Client: The target is anthranilate synthase component II, a glutamine amidotransferase from Pseudomonadota: MIYIIDHHDSFTQNVVHQFQNFDEVVCTNFNEINQNKLKKADIIVFSPGPGAPKDYPISSEIYKKFKGKKKIIGICLGFQQILHCENGKIVEQKKIYHGFQSKIKVTSKNSLFKKNSQFTVGRYHSLKLKEPFAAKNFEITMRCAISNTAMTIENNKEKIFGFQFHPESFLTENGNLLIKKILSA

The starting design is a 70-residue minibinder: MHELYRILDQFKYEAYREYDREGSADAFRESRDRSLEAFLRENPDDPEYQRIARERFYPYMERLERELRQ

Folding the sequences together gives this model.
Amino acid sequence: MIYIIDHHDSFTQNVVHQFQNFDEVVCTNFNEINQNKLKKADIIVFSPGPGAPKDYPISSEIYKKFKGKKKIIGICLGFQQILHCENGKIVEQKKIYHGFQSKIKVTSKNSLFKKNSQFTVGRYHSLKLKEPFAAKNFEITMRCAISNTAMTIENNKEKIFGFQFHPESFLTENGNLLIKKILSA
Amino acid sequence: MHELYRILDQFKYEAYREYDREGSADAFRESRDRSLEAFLRENPDDPEYQRIARERFYPYMERLERELRQ
């Protein structure tokens, strides 16, 4: 069972239905967490949403409680939430992406994905990870081919994965393949 | 072009919302058709918009509809 924490995202149903292709999904708002179902979940997903990680302390608490105990996936805001909890800085970027496609490239041989593979992905974000960034067992594994912006984070030891882009978007080519890969890890 | 892509993702979201509300893949399809029909009518002279909507988005949404019917 997959538990999705909804941060009032404009596209939450797109995220829900993408994960429903692979497993049973429970989705609740961050203010209405079902503790019993959360405890039973094998996988926690932090959804996209408005604002910044500091606006969602409940999600930070859930991340810290289940890190190393459950598989954790973060999308857009959720990617930033993971990094915030790992002492990364989330900052404004000069270019605001609102319905853009970017090519991204796998830059690490340690990724679940083959190094030098490329993907075309949809982006809806105004914030990004400030680098340098380092946290135990975490690696930035994909980057925007043009700006070099960090686009994925992987911790395969604790099964924590994050995408700055939107795998659920029409703009993301092979988004189901990307999700299937991290769900199988 | 990025405005078109955002609008198409919004149409997808709206179609899923109608599916969840009605419990029906027909509601998904009807939402898709309403949204795109209005959009294409309002943008009749843009061949790129027409091509993407008809050749990429419609087949994409048909695949999603089939998954809902299973």

Where do they meet?

Consultant: The binder's first helix runs across a site that includes target Phe11, Gln13, Asn14 and His17, the strand residues His98 to Phe100 and Tyr124, and the loop from Glu168 to Leu171. Its third helix also reaches target Phe170. All structures and binding effects here are computed, not measured.

Client: The first candidate is R6L+R56A. Binder Arg6 lies against target His98 and Tyr124, and binder Arg56 against target Phe170. What happens?

Consultant: The pair is predicted to weaken binding, and no reliable pose emerges. Shorter side chains may lose contact with those rings, but the two effects cannot be separated.

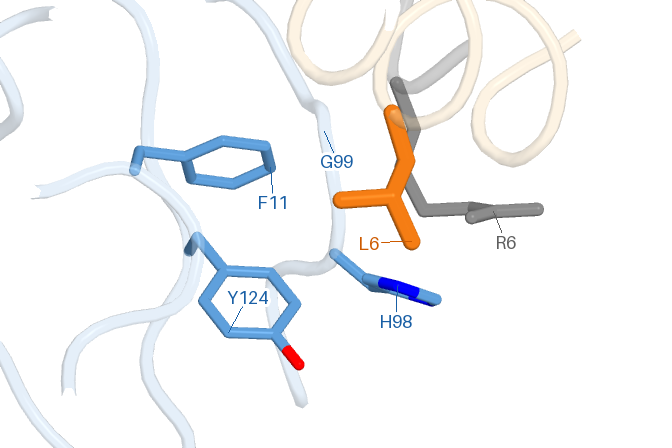
R6L, with the old side chain in gray, the new one in orange, and target Phe11, His98 and Tyr124 in blue. Here and below, any dashes link polar atoms that lie close in one sampled model; the text goes by what most predictions agree on, which may be fewer bonds.

Client: What about K12H+D20E? Binder Lys12 touches target Asn14 and hydrogen-bonds to the Glu168 backbone, while binder Asp20 hydrogen-bonds to target His17.

Consultant: Weaker binding is predicted, with the binder's placement uncertain. Histidine lacks lysine's reach and glutamate is longer than aspartate, so either could disturb a hydrogen bond.

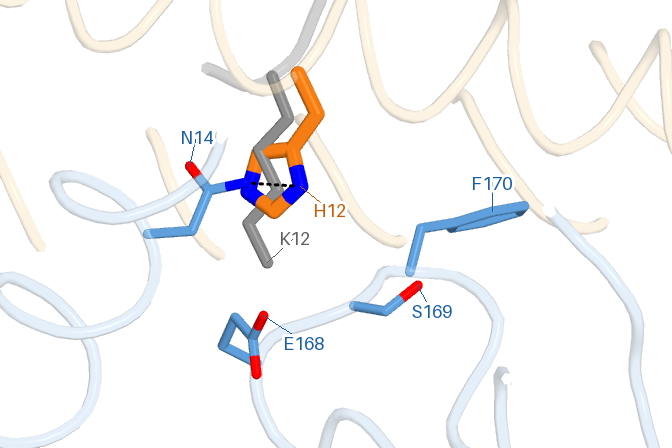
K12H beside target Asn14, Glu168 and Phe170.

Client: Binder Tyr60 rests against target Phe170. How does Y60F fare?

Consultant: Removing the hydroxyl is predicted to weaken binding and leaves no dependable pose. The contacts don't explain this, since the ring remains and the hydroxyl has no evident target partner.

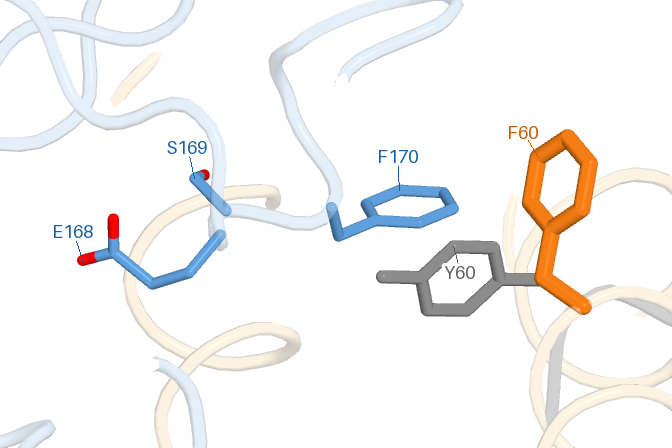
Y60F, overlaid on the earlier pose, near target Ser169 and Phe170.

Client: And D20S alone, where the binder's aspartate bonds to target His17?

Consultant: Serine is predicted to weaken binding, and the new contacts are unclear. It is shorter and uncharged, so it may be a poorer partner for the histidine.

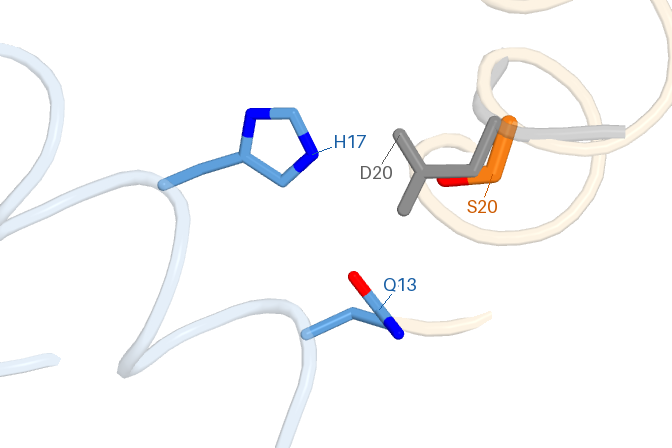
D20S, overlaid on the earlier pose, with target Gln13 and His17.

Client: Binder Tyr16 covers target Gln13, Asn14 and His17. What does Y16K do?

Consultant: Predicted binding weakens, and the complex has no well-defined arrangement. A slender, flexible lysine probably cannot cover that helical surface as a broad ring does.

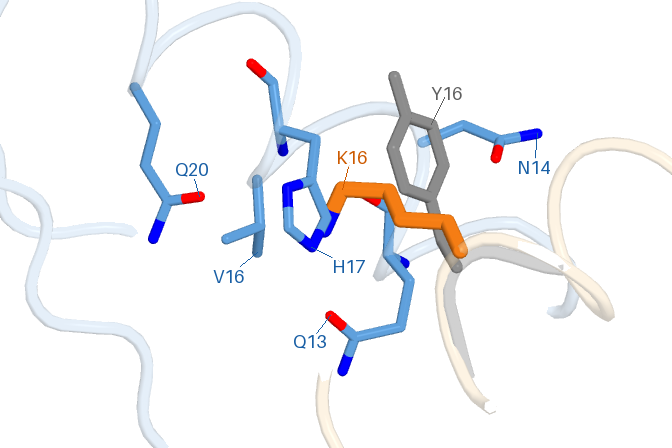
Y16K, overlaid on the earlier pose, facing target Gln13, Asn14 and His17.

Client: How about Y16R, replacing that same tyrosine?

Consultant: This too is predicted to weaken binding, without a trustworthy pose. Arginine's flat tip appears to be no replacement for the ring, and positive charge may also suit the spot poorly.

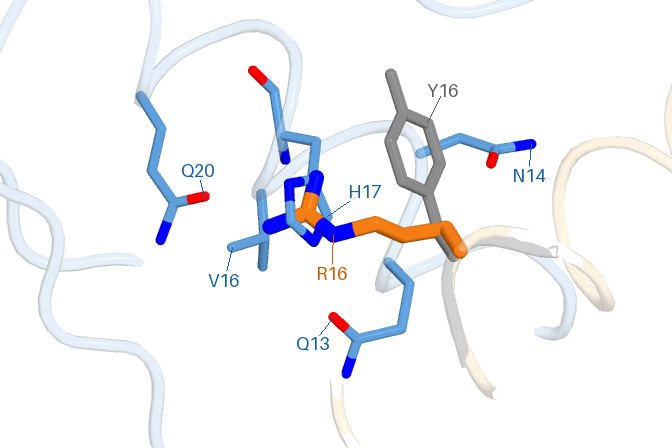
Y16R, overlaid on the earlier pose, facing target Gln13, Asn14 and His17.

Client: Binder Leu68, in the third helix, only grazes target His17. What comes of L68Y?

Consultant: It is predicted to weaken binding, leaving the docking uncertain. So marginal a contact offers no clear explanation. The starting sequence is still the working design.

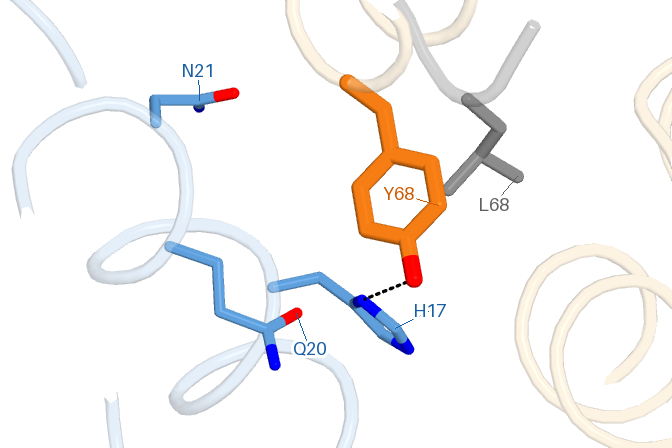
L68Y near target His17, Gln20 and Asn21.

Client: Binder His2 sits against target Phe100. What about H2Q?

Consultant: Glutamine is predicted to strengthen binding, and this becomes the working design. Gln2 lies along target His98, Gly99 and Phe100 and hydrogen-bonds to the His98 backbone, while binder Tyr5 gains contact with target Gly99. A flexible polar side chain probably follows this strand more closely than the histidine ring.

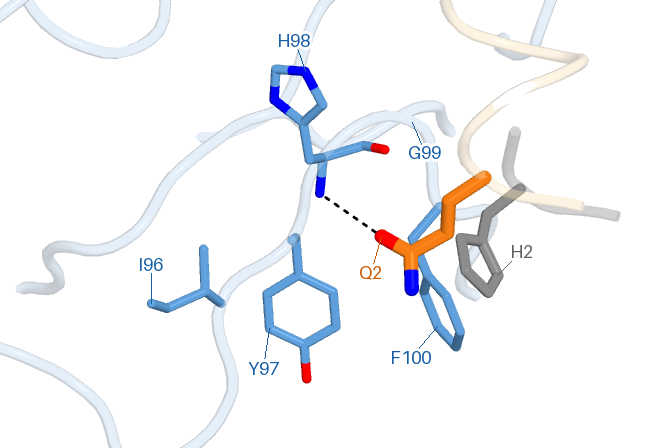
H2Q alongside target His98, Gly99 and Phe100.

Client: From there, take Q2E+Y13N+R56E. Binder Gln2 has the contacts you just described, and Arg56 meets target Phe170. Binder Tyr13 touches target Phe11 and Gln13, and its backbone bonds to target Asn14.

Consultant: Together they are predicted to strengthen binding greatly, and all three carry forward. Binder Asn13 retains the tyrosine's contacts and adds hydrogen bonds to the backbone of target Ser10, Gln13 and Asn14. Glu2 stays along the strand but loses its hydrogen bond, Glu56 only brushes target Phe170, and binder Tyr5 now reaches that ring. A small amide pairing with exposed backbone is an attractive explanation, though this candidate cannot assign the credit.

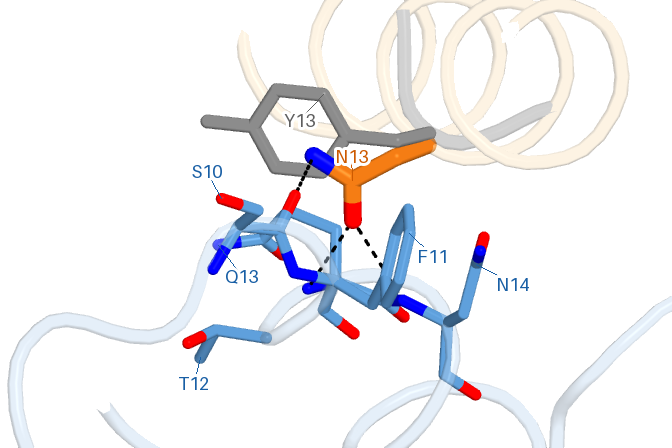
Y13N among target Ser10, Phe11, Thr12, Gln13 and Asn14.

Client: What about K12Y+Y19R? Binder Lys12 still meets target Asn14 and the Glu168 backbone, and binder Tyr19 leans on target His17.

Consultant: Binding is predicted to weaken sharply, and no convincing pose remains. Losing lysine's hydrogen bond, adding bulk there, or removing the ring beside His17 could each contribute.

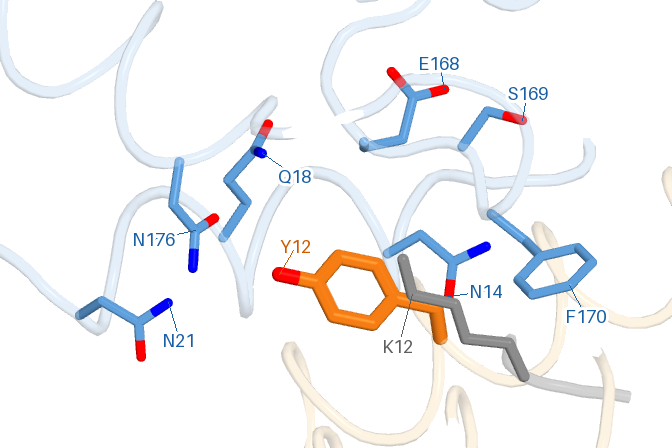
K12Y, overlaid on the earlier pose, near target Asn14, Glu168 and Phe170.

Client: Then there is D9Y+F57I. Binder Asp9 touches target Phe11 and hydrogen-bonds to Tyr124, Ser169 and the Phe170 backbone, while its own backbone bonds to target Asn14. Binder Phe57 adjoins target Phe170.

Consultant: These are predicted to weaken binding severely, with no settled pose. A bulky tyrosine is unlikely to reproduce the compact carboxylate's network, although losing the Phe57 ring may matter too.

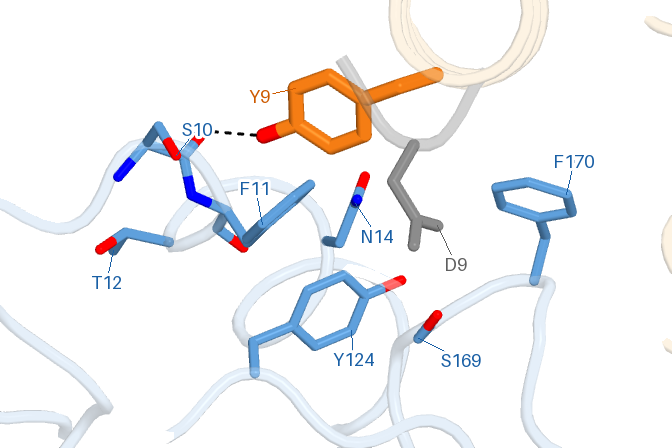
D9Y amid target Phe11, Tyr124, Ser169 and Phe170.

Client: How does D20P+Y60V+E67H compare? Binder Asp20 bonds to target His17, Tyr60 contacts target Phe170, and Glu67 skims target Asn21.

Consultant: Much weaker binding is predicted, and the interface cannot be placed reliably. Proline removes the carboxylate and can distort a helix, while valine offers less surface than tyrosine. Either is a plausible cause, and the part played by E67H is unknown.

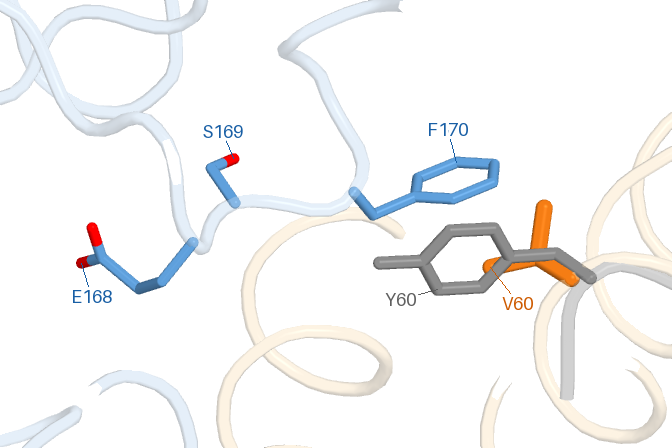
Y60V, overlaid on the earlier pose, near target Ser169 and Phe170.

Client: And Y5S+R6Q+Y16L? Binder Tyr5 touches target Phe170 and Leu171, with a backbone hydrogen bond to Tyr124. Binder Arg6 now contacts just target Tyr124, and Tyr16 still covers target Gln13, Asn14 and His17.

Consultant: The combination is predicted to weaken binding substantially, leaving the pose in doubt. Removing two aromatic rings probably costs considerable packing, but no single substitution can be blamed.

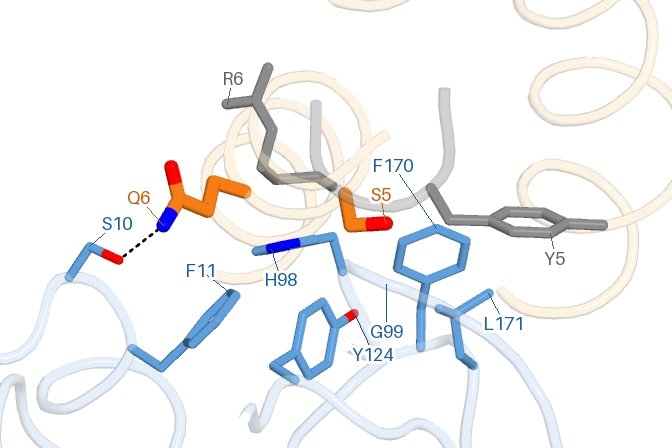
Y5S+R6Q with target His98, Tyr124, Phe170 and Leu171.

Client: Binder Glu2 lies along target His98, Gly99 and Phe100. What if E2Q restores glutamine?

Consultant: Predicted binding is essentially unchanged, so the working design keeps Glu2. The hydrogen bond to the target His98 backbone returns, while binder Tyr5 loses contact with target Phe170. Fit along the strand seems to count for more than charge or that bond. It also suggests that the earlier large gain comes from Y13N, R56E or both.

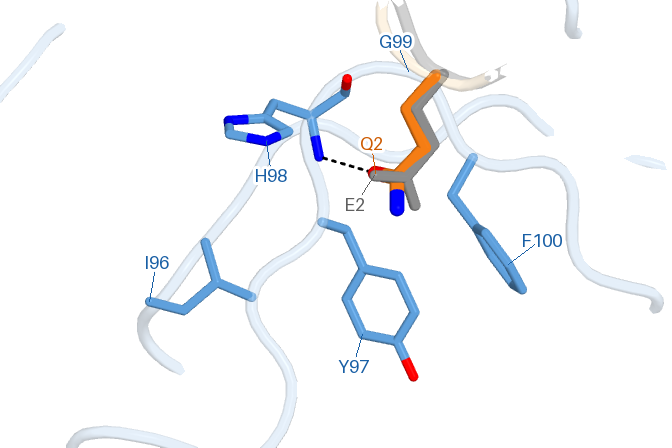
E2Q alongside target His98, Gly99 and Phe100.

Client: What about R6F+I7T? Binder Arg6 touches target Tyr124, and binder Ile7 has no lasting target contact.

Consultant: This pair is predicted to strengthen binding, and both join the working design. Binder Phe6 nestles against target Phe11, His98 and Tyr124, while Thr7 still makes no persistent contact. An aromatic ring plausibly suits that cluster better than arginine, or the leucine and glutamine in earlier candidates, though a contribution from I7T cannot be excluded.

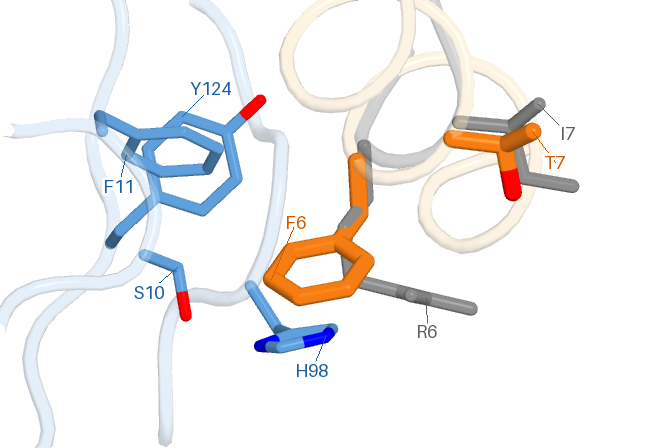
R6F+I7T near target Phe11, His98 and Tyr124.

Client: Consider K12A+N13L. Binder Lys12 touches target Asn14 and bonds to the Glu168 backbone. Binder Asn13 bonds to the backbone of target Ser10, Thr12, Gln13 and Asn14.

Consultant: They are predicted to weaken binding drastically, and no credible pose results. Neither new side chain can form hydrogen bonds, so the loss probably reflects unpaired target backbone at one or both positions.

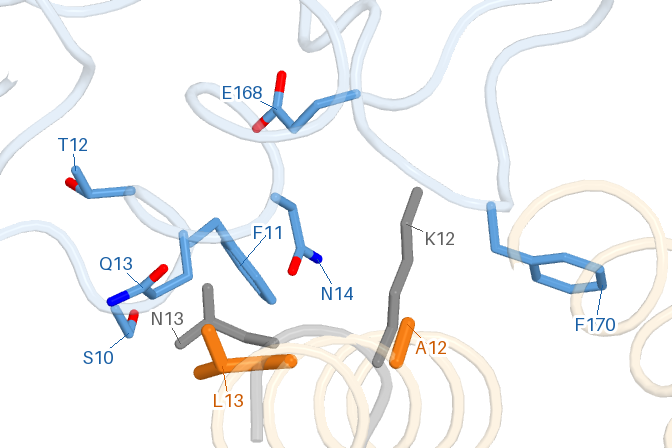
K12A+N13L with target Ser10, Thr12, Gln13, Asn14 and Glu168.

Client: Which design is best overall?

Consultant: The one carrying H2E+R6F+I7T+Y13N+R56E, which has a confidently modelled interface and is predicted to bind far more strongly than the start: MEELYFTLDQFKNEAYREYDREGSADAFRESRDRSLEAFLRENPDDPEYQRIAREEFYPYMERLERELRQ

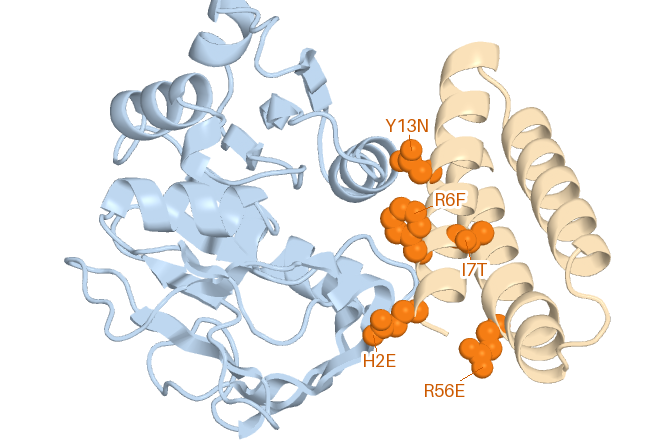
The final complex, with the target in pale blue, the binder in pale orange, and side chains differing from the start as orange spheres.

Client: So what does this target want from a binder?

Consultant: The predictions favor a first helix with polar anchors surrounded by rings. Binder Asp9 bonds to target Tyr124, Ser169 and the Phe170 backbone. Binder Lys12 reaches the target Glu168 backbone, and Asn13 pairs with the backbone around target Ser10 to Asn14. Glutamate or glutamine at binder position 2 follows the target strand, and Phe6 fits among target Phe11, His98 and Tyr124. Binder Tyr5, Leu8, Phe57 and Tyr60 surround target Phe170, while binder Tyr16, Tyr19 and Asp20 meet target His17.

Single substitutions argue against lysine or arginine at binder position 16, serine at 20, phenylalanine at 60 and tyrosine at 68. With less certainty, because those changes come in groups, the predictions also disfavor replacing the polar anchors with hydrophobic or aromatic side chains, or shrinking the rings around target Phe170.